# Fitting a helical minibinder to a DNA-binding domain

A surface that mixes hydrocarbon with charge poses two chemical problems. A binder must shield the nonpolar patches from water, and it must also compensate any polar groups that it strips of water in doing so. The target here, a DNA-binding domain-containing protein from Eubacteriales, offered such a surface, with leucine, valine and phenylalanine lying among amides and charged side chains.

Target sequence: MQKPINSIEVESVLKNISQSLILKRTVEKVQSLFNTNLSFNSSPVQDEKYWLPKLKTILQKLGIIGEIGSKDIITIINYMMENGETLENSTLNELCSKFTDNPKSMEQRMRRAANTGMINLANLGLEDYSNDVFTEYSTNLYNFEQVRKEMDYIRGKSCKHGNVKIKNFLNSIMLYIQD

Starting binder, 77 residues in three helices: SSPEEEAKRFLLRLMRWLFRKFKKSDDVELIRRVVDIFSDLVQEPEFRNMASFLRRNAERVLRRAERRARRRGGGSQ

In silico complex, binder last:
Amino acid sequence: MQKPINSIEVESVLKNISQSLILKRTVEKVQSLFNTNLSFNSSPVQDEKYWLPKLKTILQKLGIIGEIGSKDIITIINYMMENGETLENSTLNELCSKFTDNPKSMEQRMRRAANTGMINLANLGLEDYSNDVFTEYSTNLYNFEQVRKEMDYIRGKSCKHGNVKIKNFLNSIMLYIQD
Amino acid sequence: SSPEEEAKRFLLRLMRWLFRKFKKSDDVELIRRVVDIFSDLVQEPEFRNMASFLRRNAERVLRRAERRARRRGGGSQ
Repeated sequence: MQKPINSIEVESVLKNISQSLILKRTVEKVQSLFNTNLSFNSSPVQDEKYWLPKLKTILQKLGIIGEIGSKDIITIINYMMENGETLENSTLNELCSKFTDNPKSMEQRMRRAANTGMINLANLGLEDYSNDVFTEYSTNLYNFEQVRKEMDYIRGKSCKHGNVKIKNFLNSIMLYIQD
Repeated sequence: SSPEEEAKRFLLRLMRWLFRKFKKSDDVELIRRVVDIFSDLVQEPEFRNMASFLRRNAERVLRRAERRARRRGGGSQ
């Protein structure tokens, strides 16, 4: 006597078939554009974390690689890269919650590290406006007006610091490391 | 990991690999056709969470390719 098929088994099989068809269709469309043979099992696009050296270089040049918050930044950026996620789909709190029971503390550590990086850039620019790290990162990773505001603070021309929005900083890094 | 997750990771890697190949390209037509393929993909519920990732990368790559294509065309503005 045949046993009835488990509904969980049926759902799993149908889901796998749907994913396989979507994958096959997408690969076939790409293959037709390039006259190449791409397959799921033999693709030369096997992933290496090519962005990780770039990310570590950024944090090094900002002078924050040794900060605990920089390890948190690496964790969040790596997660978003691995899963194709952005901060438009998930809040930073939601992402941090995947890695700690205290996501607010993790967010604050990242915010402090990002702020330290901006301060370090501001100091580099005050020493030499043509400094390569300053000219490259002050507009690509930060809001330049906030970097100038911090420079004014350091020079004693203002009592107000520049402000860093951690969400914008993380988004800028995401774009920069994919370039 | 599940076959679904592996398929999603593979398609994400494929998308990133293609956009890296376009890093210095001026072939706007080819880039748009690739973007269209992945735009269809991210309309599927399973891949919708990748839509903003696609949009940001596509905008950047297309903008750069359009600038290069104008420079190759030799016209001043």

All structures and binding effects were predicted rather than measured, and they may be mistaken. Every mutation was made in the binder, and each mutant was compared with the parent sequence, meaning the best design up to that point.

## Glu46Ser

Glu46, in the loop before the binder's third helix, lay against target Gln19 and hydrogen-bonded to it. Shortening it to serine brought no predicted change from the parent sequence, which was retained. Ser46 still made the hydrogen bond, so a small hydroxyl apparently served as well as a carboxylate.

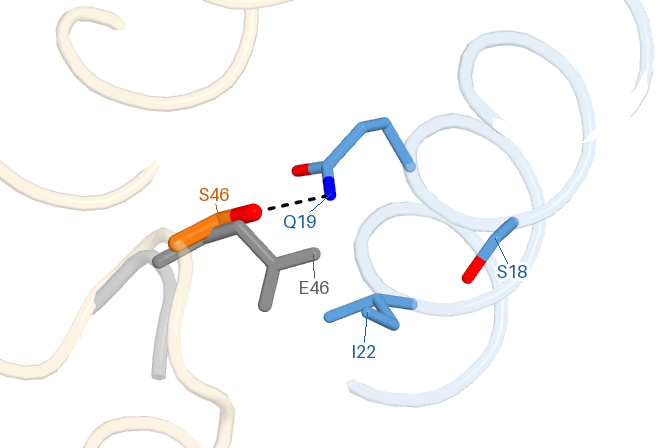
Glu46Ser near target Ser18, Gln19 and Ile22, with the old side chain gray, the new one orange and target residues blue. Each close-up shows one of several predicted models, with close polar atoms joined by dashes; the text goes by what most predictions agree on, which may be fewer bonds.

## Glu44Arg

Glu44, in the same loop, rested on target Ile22. Predicted binding after Glu44Arg remained comparable, and the mutation was set aside. Arg44 also rested on Ile22. The contact probably relied on the methylene groups that both side chains carry, whatever the charge at the tip.

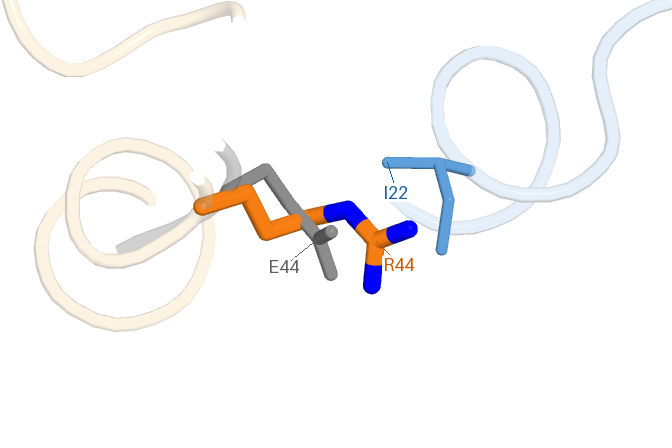
Glu44Arg beside target Ile22, with the old binder laid onto the new pose.

## Glu4Gln

Near the start of the first helix, Glu4 touched target Gln19. With Glu4Gln, the binder's modelled hold was essentially unchanged, and the parent sequence stayed. The amide kept that contact and added a hydrogen bond to target Asn16. Exposed hydrogen bonds compete with water, which may be why this one counted for little.

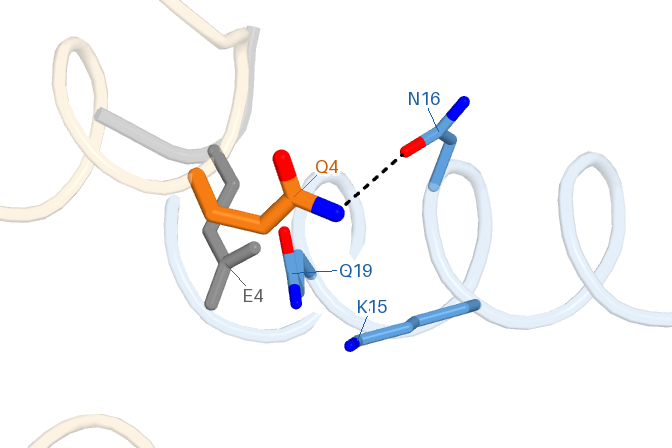
Glu4Gln with target Lys15, Asn16 and Gln19.

## Glu46Gln

Glu46, the hydrogen-bond partner of target Gln19, was next replaced by its amide. The prediction put this mutant level with the parent sequence, so glutamate remained. Gln46 only grazed target Gln19 and Ile22. Together with the serine result, this suggested that neither the charge nor the hydrogen bond was essential.

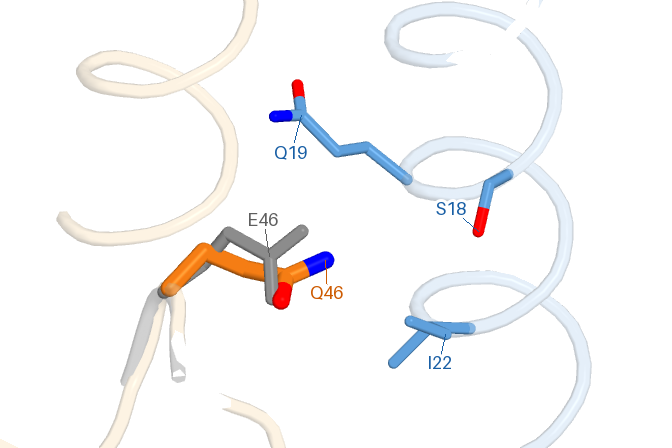
Glu46Gln with target Ser18, Gln19 and Ile22.

## Phe10Glu and Phe53Leu

Phe10, in the first helix, contacted target Leu23, Val27, Ser39, Phe40 and Val45. Phe53, in the third, contacted target Met81, Gly84, Thr86 and Gln178. Predicted binding deteriorated when they became glutamate and leucine, and the pair was dropped. The mutant could not be placed reliably on the target. Two aromatic contacts had been removed at once, so neither mutation could be blamed individually.

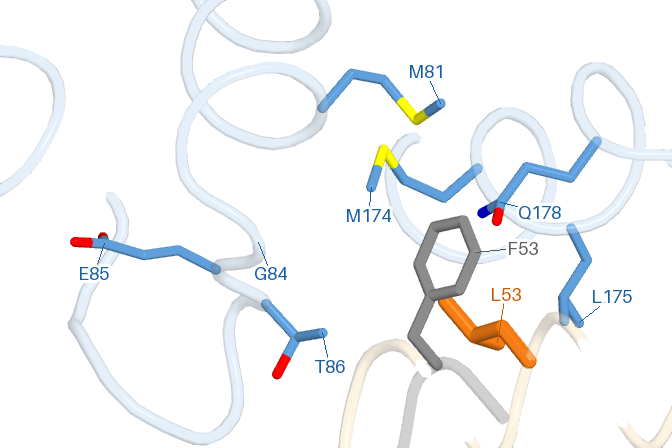
Phe53Leu among target Met81, Gly84, Thr86, Leu175 and Gln178.

## Phe53Ile

Phe53 alone was then changed, replacing the ring that reached from target Met81 to Gln178 with isoleucine. The modelled hold tightened, and this mutant became the parent sequence.

Ile53 touched only target Gly84 and Thr86, but hydrogen bonds appeared elsewhere: binder Arg9 to target Asn83, binder Arg16 to target Gln178, and binder Arg60 to the backbone of target Leu175. The compact, β-branched side chain may have let its neighbors settle closer. Shape could have mattered as well as size, although the leucine mutant was no clean comparison.

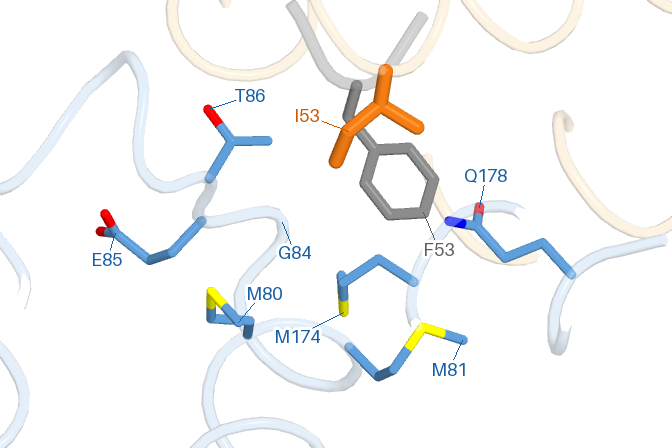
Phe53Ile among target Met81, Gly84, Thr86, Met174 and Gln178.

## Phe19Tyr and Asn57His

Phe19, in the first helix, had no persistent target contact, while Asn57, in the third, hydrogen-bonded to target Gln178. The mutant with tyrosine and histidine at these positions was a predicted improvement on the parent sequence, and both mutations were carried forward.

Tyr19 lay against target Asp179 and hydrogen-bonded to it. His57 bonded to the backbone of target Leu175 and touched both Leu175 and Asp179. Each ring combined packing surface with a hydrogen-bond donor, plausibly suiting this acidic end of the target. The binder also shifted, and the credit could not be divided between the mutations.

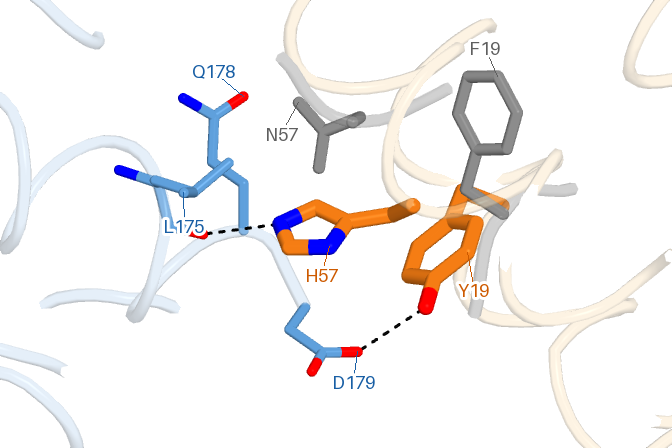
Asn57His and Phe19Tyr with target Leu175, Gln178 and Asp179.

## Phe22Ala

Phe22, late in the first helix, now lay against target Leu33. Predicted binding weakened after Phe22Ala, so phenylalanine stayed. Ala22 made no lasting contact, and binder Lys23 lost its hydrogen bond to the backbone of target Asp179. A methyl group was probably too short to cover the nonpolar surface that the ring had reached.

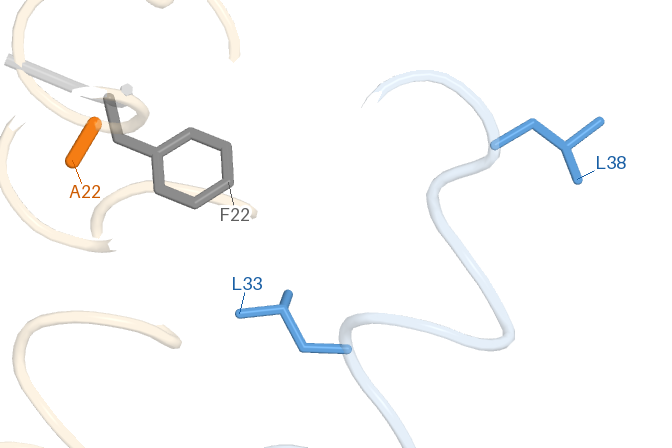
Phe22Ala near target Leu33 and Leu38.

## Phe47Tyr

The loop residue Phe47 touched target Leu23. With Phe47Tyr, the computed hold grew firmer, and the mutant became the parent sequence.

Tyr47 hydrogen-bonded to target Gln19 and lay against Gln19 and Ile22. Binder Phe10 and Leu11 regained contacts with target Leu23 and Thr26, respectively, although binder Asp36 and Asp40 lost salt bridges. Tyrosine likely suited this boundary because its ring could cover hydrocarbon while its hydroxyl met an amide.

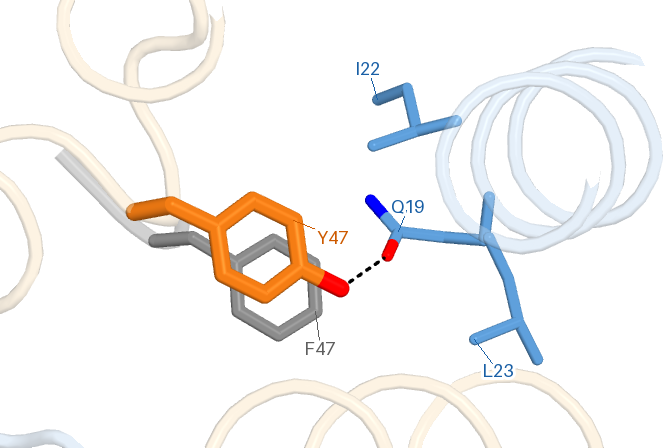
Phe47Tyr with target Gln19, Ile22 and Leu23.

## Leu54Asn

Leu54, in the third helix, only brushed target Gln178. Exchanging it for asparagine caused a large predicted regression, and leucine was kept. Asn54 brushed the same residue, and binder Met50 lost contact with target Met174. These small differences did not explain so large an effect. Leucine may have supported the binder's own fold, a job for which polar, helix-disfavoring asparagine is poorly suited.

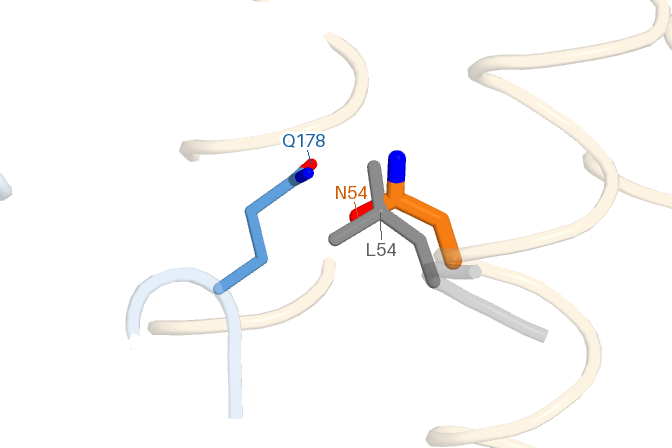
Leu54Asn near target Gln178.

## Arg60Gln

Further along that helix, Arg60 formed a salt bridge with target Asp179. Predicted binding declined after Arg60Gln, and the mutation was discarded. Gln60 found no stable partner. The binder shifted, its first helix trading contacts with target Leu23 and Thr26 for others with Val13 and Ile17. The charge pair had probably helped fix the orientation of the whole binder.

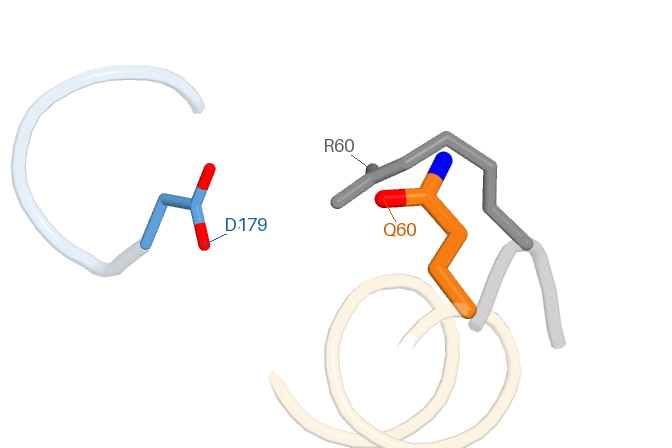
Arg60Gln near target Asp179.

## Asp40Ser and His57Phe

Asp40, in the second helix, paired with target Lys29, while His57 touched target Leu175 and Asp179 and bonded to the Leu175 backbone. With serine and phenylalanine in their places, the modelled hold loosened sharply, and neither was kept. No dependable binding arrangement emerged. Serine lacks the charge and phenylalanine lacks a side-chain hydrogen-bond donor, so either loss, or both, could have been responsible.

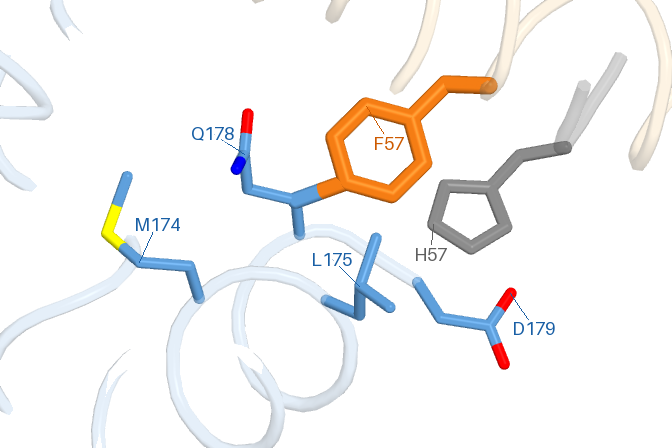
His57Phe with target Met174, Leu175, Gln178 and Asp179.

## Phe22Lys

In the current parent sequence, Phe22 rested on target Phe34. Lysine at this position was a large predicted regression and was rejected. The mutant's placement was too uncertain to assign contacts. Like alanine, lysine removed the ring, but it also brought a charge toward a nonpolar patch, which may explain the heavier penalty.

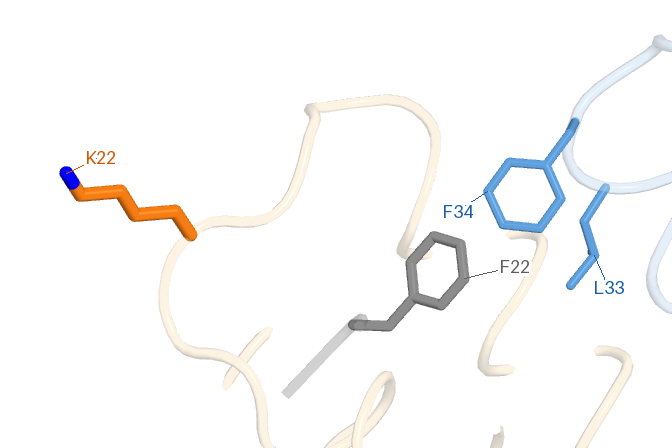
Phe22Lys near target Leu33 and Phe34, with the mutant laid onto the earlier design's pose.

## Ile53Arg

Ile53 by now sat against target Leu175 and Gln178. Predicted binding deteriorated greatly after Ile53Arg, so isoleucine remained. Arg53 touched target Thr86 instead, and the binder shifted, pulling its first helix off target Leu23 and Thr26. A long, charged side chain seemed to fit poorly where a compact nonpolar one had sat.

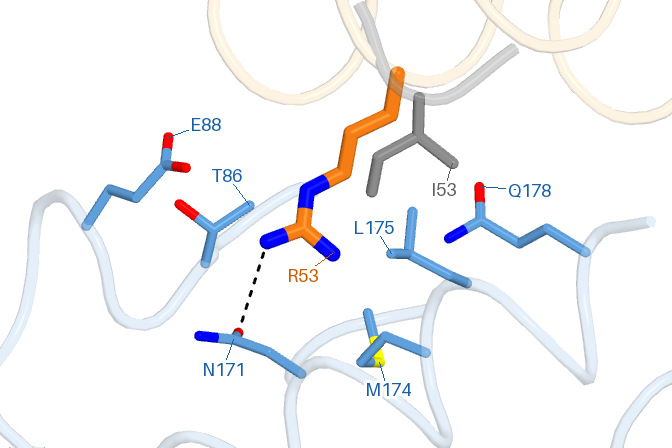
Ile53Arg among target Thr86, Glu88, Met174, Leu175 and Gln178.

## Leu18Val and Glu44Asp

Leu18, in the first helix, contacted target Val30. Glu44 touched target Ile22 and now formed a salt bridge with target Arg25. With both shortened, to valine and aspartate, the modelled hold was about the same, and the parent sequence stood. Val18 still reached Val30, while Asp44 kept Ile22 but lost the bridge. Retaining the packing may have been enough, though opposing effects could have cancelled.

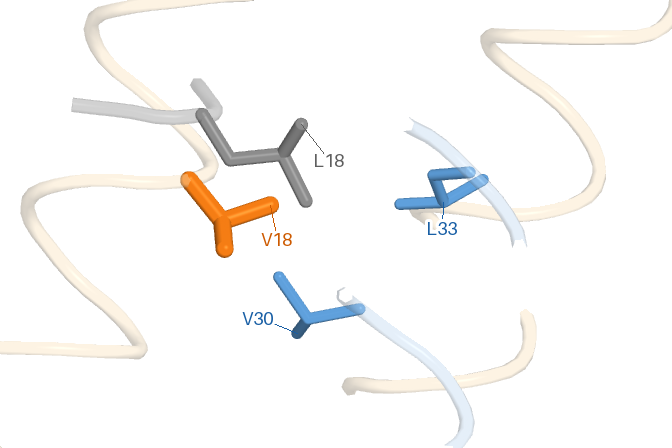
Leu18Val near target Val30 and Leu33.

## Arg33Glu

Arg33, in the second helix, hydrogen-bonded to both the side chain and backbone of target Ser32 and lay against target Leu33. Reversing its charge was a predicted step down, and arginine stayed. Glu33 kept the Leu33 contact but neither hydrogen bond, and binder Ile37 lost target Val30. The likely reason was that a carboxylate cannot donate hydrogen bonds as a guanidinium group does.

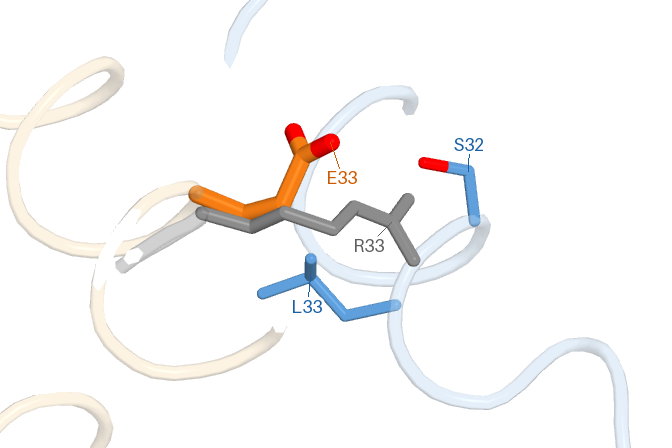
Arg33Glu with target Ser32 and Leu33.

## Phe10Glu

Phe10, now touching target Leu23, Phe40 and Val45, was changed to glutamate on its own. Predicted binding remained comparable, and the mutation was not adopted. Glu10 kept only Leu23, but new contacts may have compensated, including a salt bridge from binder Glu4 to target Lys15 and packing of binder Leu14 on target Thr26. This cast suspicion on Phe53Leu in the earlier double mutant, without settling the matter, because the parent sequence had since changed.

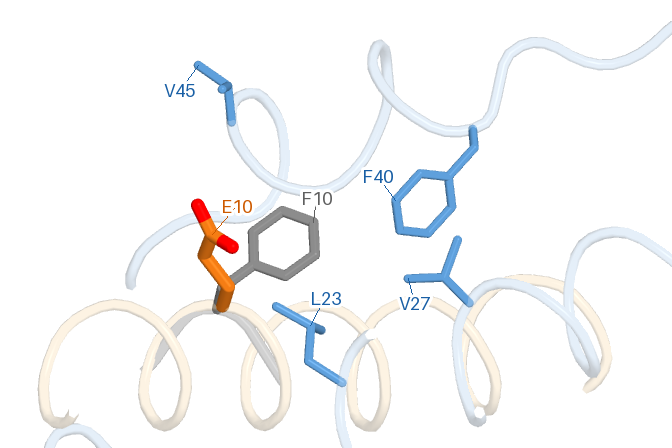
Phe10Glu with target Leu23, Val27, Phe40 and Val45.

## The resulting design

The best design carried Phe19Tyr, Phe47Tyr, Phe53Ile and Asn57His. It was predicted to bind far better than the starting binder, with a confidently modelled interface.

Final binder: SSPEEEAKRFLLRLMRWLYRKFKKSDDVELIRRVVDIFSDLVQEPEYRNMASILRRHAERVLRRAERRARRRGGGSQ

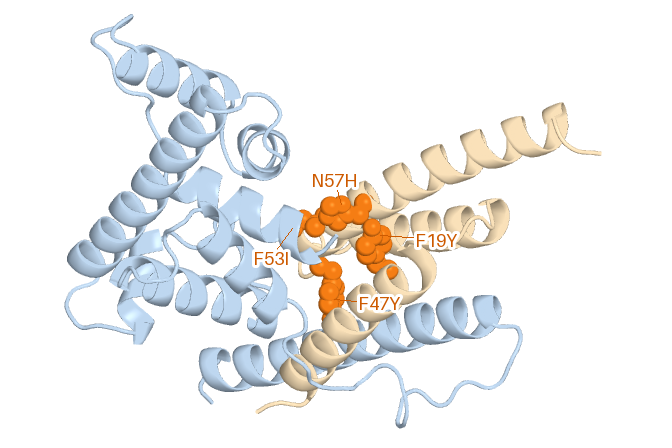
The whole final complex, with the target pale blue, the binder pale orange and side chains that differ from the start shown as orange spheres.

## What this target wanted from a binder

The predictions favored nonpolar cover for the target's helical stretch from Leu23 to Phe34. Binder Leu11, Leu14, Trp17, Leu18, Phe22 and Ile37 supplied much of it, and position 22 did best with its large hydrophobic ring. At the borders, they favored side chains that could both pack and hydrogen-bond: binder Tyr47 at target Gln19 and Ile22, and binder Arg33 at target Ser32 and Leu33.

Around target Leu175, Gln178 and Asp179, the predictions favored a compact isoleucine at binder position 53, a positive charge at 60, and the donor-bearing rings of Tyr19 and His57, which were introduced as a pair. Binder positions 4, 44 and 46 tolerated the polar alternatives tried, and position 10 accepted glutamate in the final background.

The changes to avoid, by these predictions, were shrinking or charging Phe22, placing arginine at 53, neutralizing Arg60, reversing the charge of Arg33, and combining Asp40Ser with His57Phe. Leu54 was also best kept nonpolar, even though it scarcely met the target.